Target, an N-acetyltransferase domain-containing protein from Eubacteriales: MEIRQANRRERKLMKKLYLRAFPKAERKPFSAMCRMAAKGMMEMLVIADQGYLVGLAITARYKDLVLLDYFAVSEVFRGQNYGSRALEMLKKRYEDKRFLLEIETPDEKASNQIQRVHRKNFYLRGGMQETGIRISLCGVPMELMSDGKDVSFEEYHDIYKYAVNPVFARKVVLIGKDVK

Starting design, a 66-residue minibinder: MKLNGKKKKVLLKSKNGDYAEVYREGDKLYFKLSVLPKWSKADATGKSDEELIELVMRAFDFDEVV

In silico complex, binder last:
Amino acid sequence: MEIRQANRRERKLMKKLYLRAFPKAERKPFSAMCRMAAKGMMEMLVIADQGYLVGLAITARYKDLVLLDYFAVSEVFRGQNYGSRALEMLKKRYEDKRFLLEIETPDEKASNQIQRVHRKNFYLRGGMQETGIRISLCGVPMELMSDGKDVSFEEYHDIYKYAVNPVFARKVVLIGKDVK
Amino acid sequence: MKLNGKKKKVLLKSKNGDYAEVYREGDKLYFKLSVLPKWSKADATGKSDEELIELVMRAFDFDEVV
Repeated sequence: MEIRQANRRERKLMKKLYLRAFPKAERKPFSAMCRMAAKGMMEMLVIADQGYLVGLAITARYKDLVLLDYFAVSEVFRGQNYGSRALEMLKKRYEDKRFLLEIETPDEKASNQIQRVHRKNFYLRGGMQETGIRISLCGVPMELMSDGKDVSFEEYHDIYKYAVNPVFARKVVLIGKDVK
Repeated sequence: MKLNGKKKKVLLKSKNGDYAEVYREGDKLYFKLSVLPKWSKADATGKSDEELIELVMRAFDFDEVV
């Protein structure tokens, strides 16, 4: 199993998986992310096993920070531990950086609460840690998780400003911060 | 529709001309995407042949069984 930059053919399949795996409201334009990757500000990674594509990871980077923006395993390959194996490889790929991700905040009133809890537990089991930073991403309450290294909201937000899109960055708002 | 070994492959097509060949051997699903050079292998345990065809069609955006 390997994680690497997608080639041109793989990007076509990655786009299909991307559009299938993520609701329209959560999606950044795929071509825009590819342009940012050409500038070295994002990585369009395939998760491959024995030469075939099992999933994707799309990251944004700024200075020593890396945000895991999109992470999915194809539904054809689910139930084979590819997700947890891929997360471990991503943490290794970025071990010299501050590795970050966002999850929807678990909320008993949310219609997708079971999925939120399952996703949070997946990342906790994979060694990601709560930061205490709560954000609104386009109006959706989210929590920032890290690999255990310290990060501020301002540093996290700069990833959106400089590596993603400054217009989108305005939709990323601090809504709470837990005291350590 | 049945996926019964390599001699009874099912062909899938999309509107943009991409295609796939699909077959099953026991608890293993095999498929070849036209855009990639190698066959893919996935777990077929507990799934019907129709469910497996539908999974490949959804995952890779195929519209038609030929």

The site on the target has a helical side, where L13 and L17 lie among the basic R9, K12, K16 and R20. Alongside are the strand residue Y52 and a loop carrying S74, E75, V76, F77 and Q80. All structures and binding outcomes here are computed predictions, and none has been measured. Each mutant makes swaps in the binder and is compared with the working design, the best so far.

## Mutant 1

The swaps are F31→L, R58→Y and D61→K. On strand 3, F31 rests against target V76 and F77. The helix residue R58 forms a salt bridge with target E75 and lies near R20, while the loop residue D61 touches target K16.

This mutant ranks lower and is dropped. It has no reliable placement on the target. A smaller hydrophobe, a lost salt bridge or a lysine beside K16 could each be responsible.

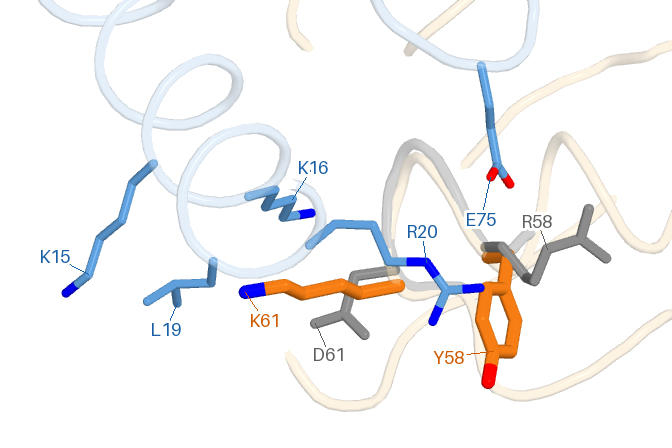
R58→Y and D61→K overlaid on the earlier pose near target K16, R20 and E75, with old side chains gray, new ones orange and target residues blue. Here and below, any dashes link polar atoms that lie close in one sampled model; the text goes by what most predictions agree on, which may be fewer bonds.

## Mutant 2

Next come L36→E, S40→E and K41→Y. The loop residue L36 contacts target L13. On strand 4, S40 lies against target Y52 and K41 makes a backbone hydrogen bond to it.

The modelled interaction gets weaker, so the starting design stays. The binding mode becomes uncertain, perhaps because charged glutamates suit the leucine and aromatic ring poorly.

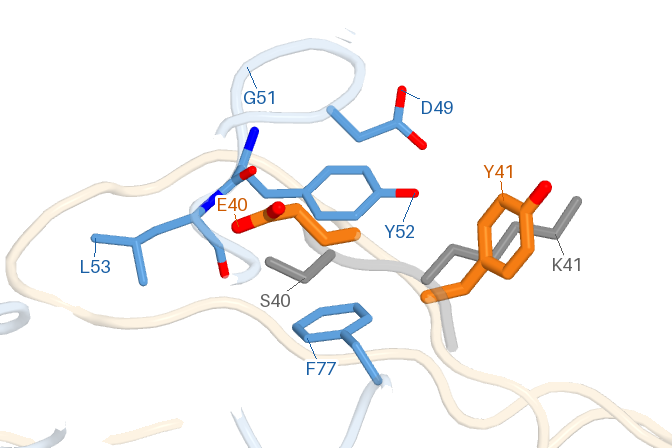
S40→E and K41→Y overlaid on the earlier pose near target G51, Y52 and F77.

## Mutant 3

L29→M changes a strand 3 residue that only grazes target V76, and A42→Y enlarges a strand 4 residue that sits against target F77.

The pair is inferior by the score and is discarded. No dependable complex emerges. Tyrosine may be too bulky for the space alanine fills, though the methionine could also contribute.

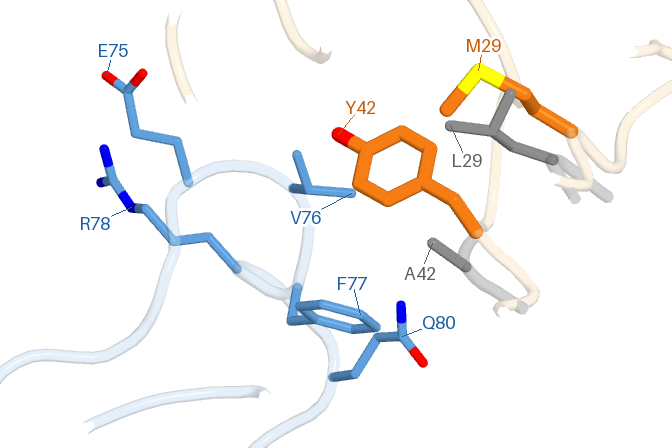
A42→Y and L29→M near target V76, F77 and Q80.

## Mutant 4

L29→R puts a charge at the fringe of target V76, while D61→N removes the acid touching target K16.

These swaps are expected to reduce affinity, and neither is kept. The pose is unresolved, so contacts cannot explain the result.

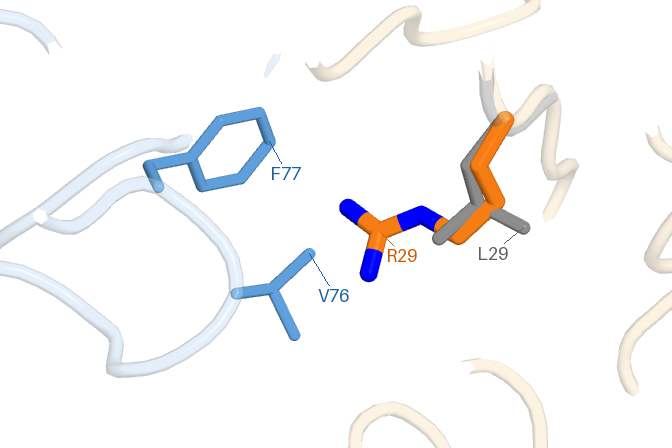
L29→R overlaid on the earlier pose near target V76 and F77.

## Mutant 5

This mutant combines K38→D, F60→Y and D61→Q. From its loop, K38 brushes target Q50. The helix residue F60 makes only light contact with target L13, K16, S74 and V76, and D61 lies against K16.

It ranks higher and becomes the working design. Y60 nestles against target L13, L17 and V76, with a backbone hydrogen bond to K16 and a hydrogen bond to S74. Q61 touches K16 and hydrogen-bonds to its backbone, while D38 has no consistent partner. Elsewhere, binder L36 reaches target E10, and R58 loses its packing against E75 but keeps the salt bridge.

Tyrosine plausibly suits this spot because its ring covers hydrophobic surface while its hydroxyl can meet a serine. Still, the gain belongs to the three swaps together.

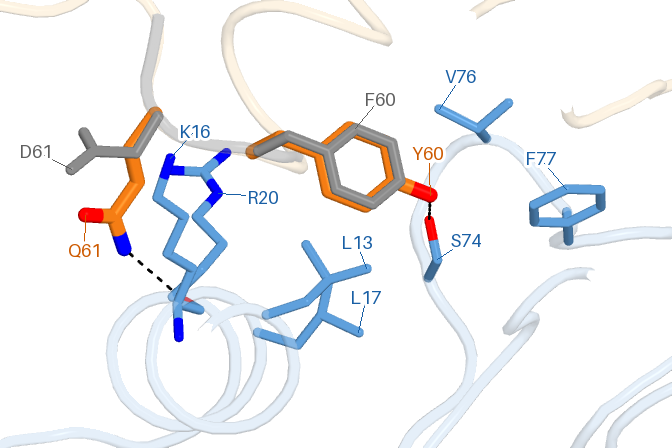
F60→Y and D61→Q among target L13, K16, L17, S74 and V76.

## Mutant 6

D18→N acts alone, on a strand 2 residue that forms a salt bridge with target K16.

The mutant ranks far worse, and D18 stays. The binder no longer docks convincingly. Asparagine is almost the same size as aspartate but neutral, which suggests that the negative charge itself matters beside the target's lysines.

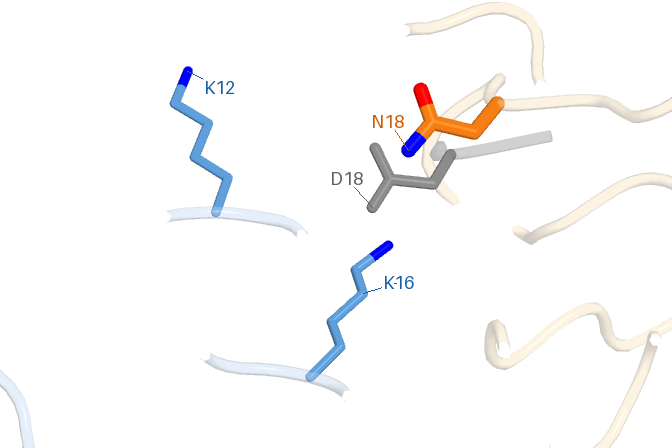
D18→N beside target K12 and K16.

## Mutant 7

V35→I lengthens a loop residue touching target L13. R58→D reverses the charge of a helix residue that pairs with target E75 but also lies against the like-charged R20.

The modelled interaction gets stronger, and both swaps are carried forward. I35 contacts target K12 as well as L13 and makes a backbone hydrogen bond to R9. D58 gives up the E75 salt bridge and forms a backbone hydrogen bond with R20. Wider hydrophobic contact and relief of charge repulsion are both reasonable explanations.

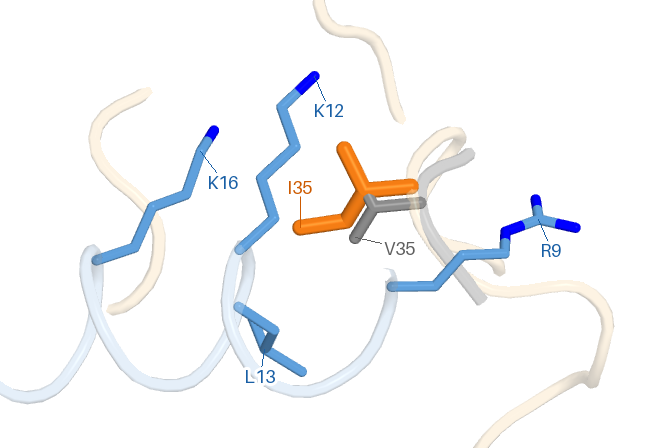
V35→I near target R9, K12, L13 and K16.

## Mutant 8

W39→L shrinks a loop residue that just reaches target Y52. Y60→M replaces the ring lying against target L13, L17 and V76 and hydrogen-bonded to S74.

A large drop in affinity is predicted, so both are rejected. The pose cannot be trusted. Methionine offers neither a flat ring nor a hydroxyl, although losing the tryptophan might also unsettle the binder's loop.

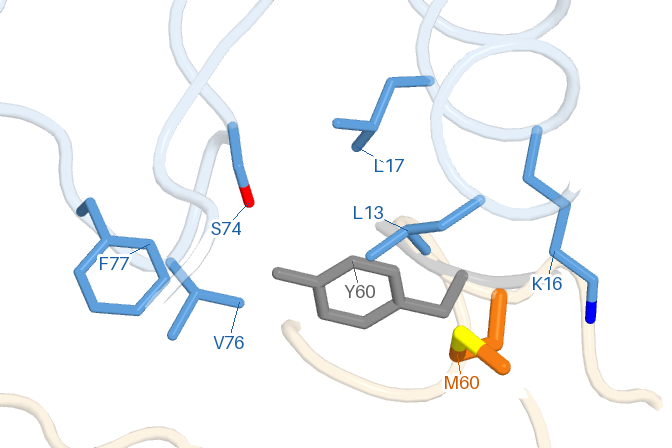
Y60→M overlaid on the earlier pose among target L13, L17, S74 and V76.

## Mutant 9

I35→V and Y60→F restore two starting residues. I35 contacts target R9, K12 and L13, while Y60 spans L13, K16, L17, S74 and V76.

This combination ranks much lower, leaving mutant 7 in place. It finds no clear binding mode. Valine at 35 was compatible with docking in mutant 5, so suspicion falls on the missing tyrosine hydroxyl, though that change is not tested alone.

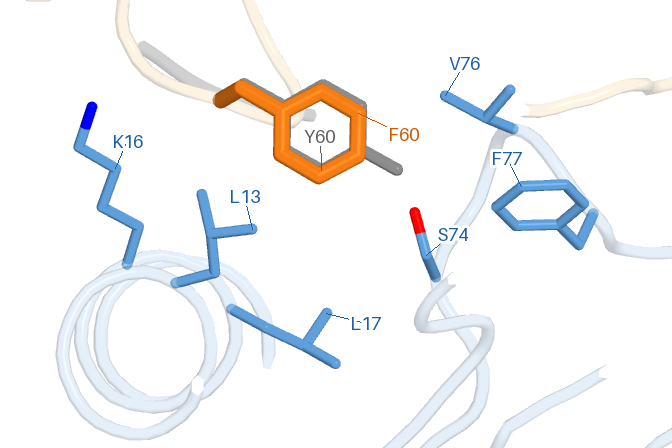
Y60→F among target L13, L17, S74 and V76.

## Mutant 10

The same I35→V and Y60→F, at the positions flanking target L13, are joined by D18→K. In the working design, D18 forms salt bridges with target K12 and K16.

The result is far inferior by the score and is set aside, again without a credible pose. A lysine facing lysines should be repelled, but the other two swaps already cause a large drop, so its own cost is unknown.

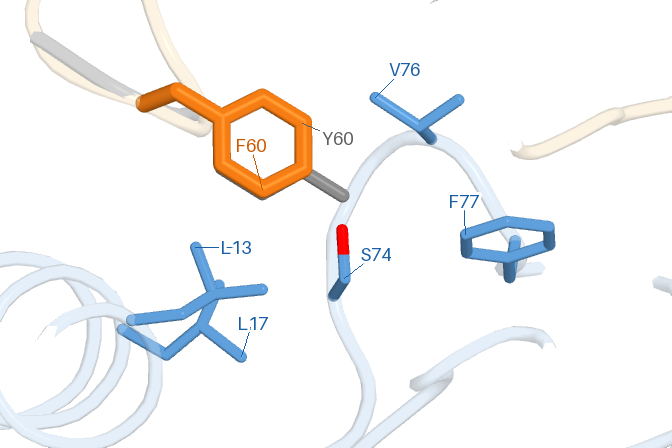
Y60→F overlaid on the earlier pose near target L13, L17, S74 and F77.

## Mutant 11

L33→P alters a strand 3 residue resting on target L13, and D58→S alters the residue with a backbone hydrogen bond to target R20.

The modelled interaction gets much weaker, and the working design stands. Docking is uncertain. Proline lacks the amide hydrogen used in strand pairing and may distort the sheet, while serine gives up any charge attraction to R20.

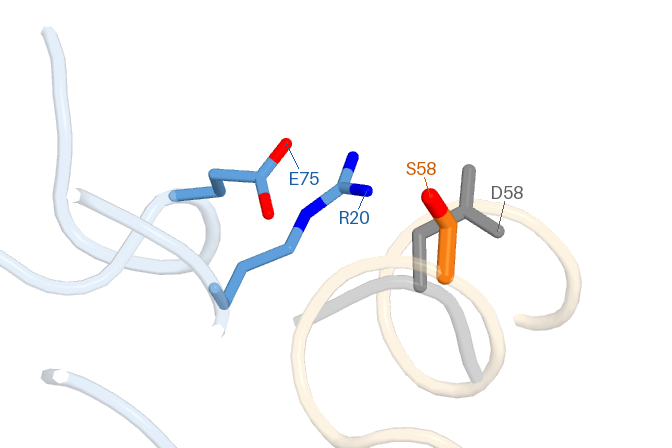
D58→S overlaid on the earlier pose near target R20 and E75.

## Mutant 12

The single swap D38→V changes a loop residue with no lasting contact to the target.

It is expected to enhance affinity greatly and gives the new working design. V38 lies against target Y52, and binder A59 now touches E75. Meanwhile, I35 loses its hydrogen bond to R9 and Q61 loses contact with K16. The likely benefit is a compact hydrophobe covering an aromatic ring that neither lysine nor aspartate engaged. Those lost hydrogen bonds appear dispensable.

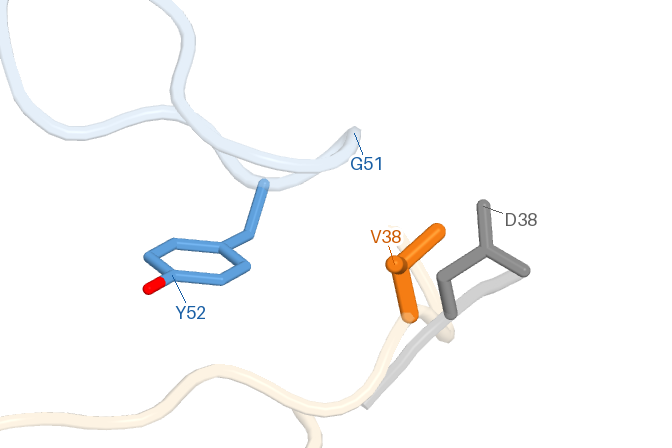
D38→V beside target G51 and Y52.

## Mutant 13

S40→E and L55→E introduce two acids. S40 lies against target Y52, and the helix residue L55 against target E75 and V76.

The mutant ranks far lower and is not kept. Its position on the target is poorly defined. E55 would bring a like charge toward E75 and remove hydrophobic cover from V76. S40→E also featured in mutant 2, but is never tested separately.

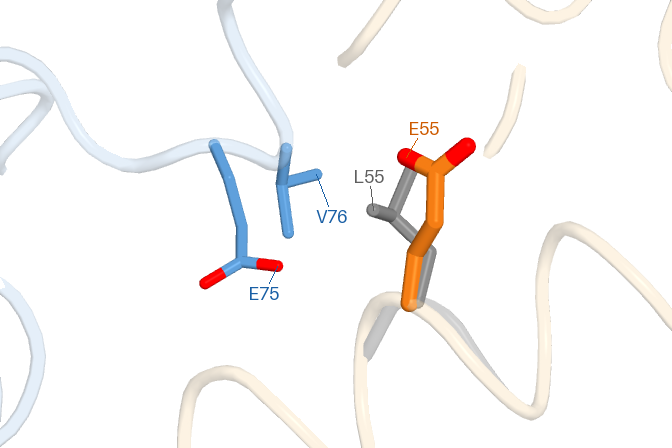
L55→E overlaid on the earlier pose near target E75 and V76.

## Mutant 14

Here the swaps are I35→N, K41→S and L55→Q. I35 now touches target K12, L13 and K16. K41 lies along target Y52 and keeps its backbone hydrogen bond, and L55 covers E75 and V76.

Predicted affinity falls sharply, so mutant 12 remains the working design. No firm pose is found. Each swap trades a stretch of hydrocarbon for a shorter or more polar side chain, probably eroding the packing.

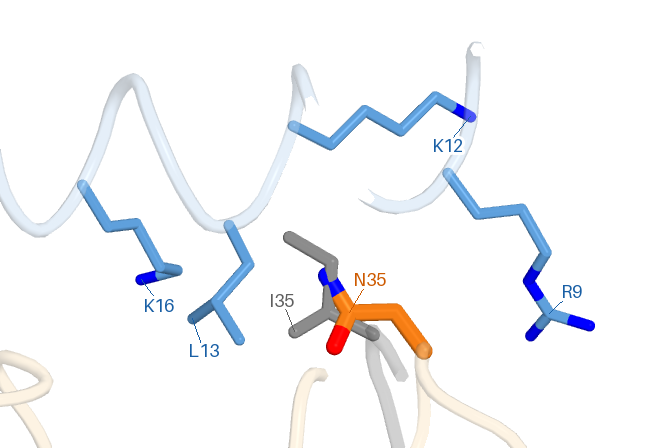
I35→N overlaid on the earlier pose near target R9, K12, L13 and K16.

## Mutant 15

A59→R replaces a small helix residue in contact with target E75.

It ranks much worse, and alanine stays. The model cannot place the binder with confidence. Although arginine could in principle pair with E75, it probably lacks room here, and target R20 nearby may repel it.

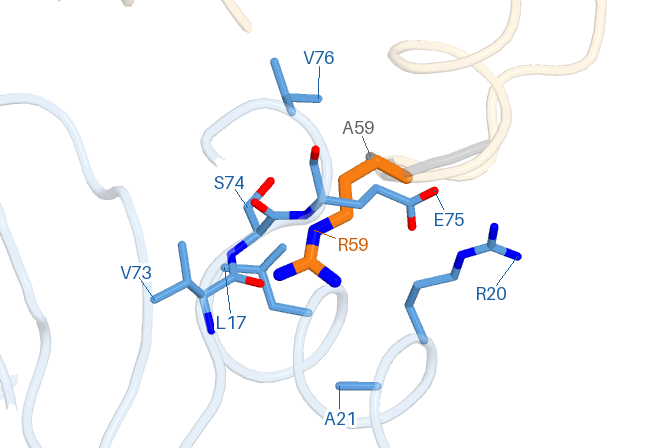
A59→R overlaid on the earlier pose near target L17, R20 and E75.

## What this target wants

The best design is mutant 12, which carries V35→I, K38→V, R58→D, F60→Y and D61→Q. It ranks far higher than the start, and its interface is predicted with confidence.

Final sequence: MKLNGKKKKVLLKSKNGDYAEVYREGDKLYFKLSILPVWSKADATGKSDEELIELVMDAYQFDEVV

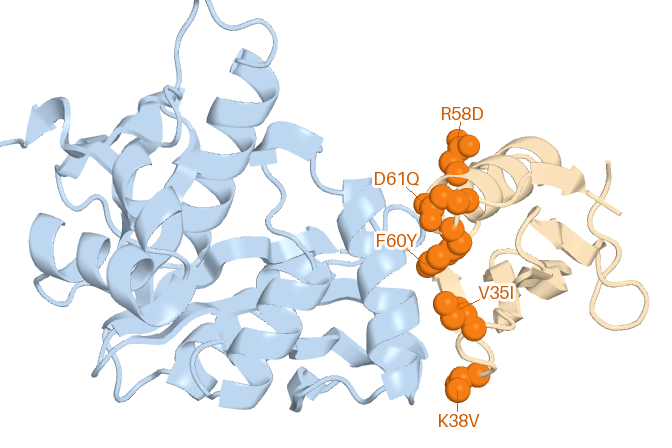
The final complex, with the target pale blue, the binder pale orange and side chains that differ from the start as orange spheres.

The predictions favor hydrophobic cover for the target's exposed nonpolar surface. Binder L33, I35 and L36 gather around target L13, F31 and L55 meet V76, and a small A42 sits against F77. Valine at 38 covers target Y52, beside the backbone hydrogen bonds from binder K41 to Y52 and D43 to Q80. At 60, the favored residue is tyrosine, which links target L13, L17 and V76 while hydrogen-bonding to S74.

Facing the target's basic helix, the predictions favor an acid at binder position 18 for K16 and, less certainly, one at 58 near R20. Single swaps give the firmest lessons: keep the charge at 18, use a compact hydrophobe at 38 and avoid arginine at 59, where alanine fits. Combined swaps also caution against polar replacements at 35, 36 and 55, glutamate at 40, bulk at 42, proline at 33 and loss of the tyrosine at 60.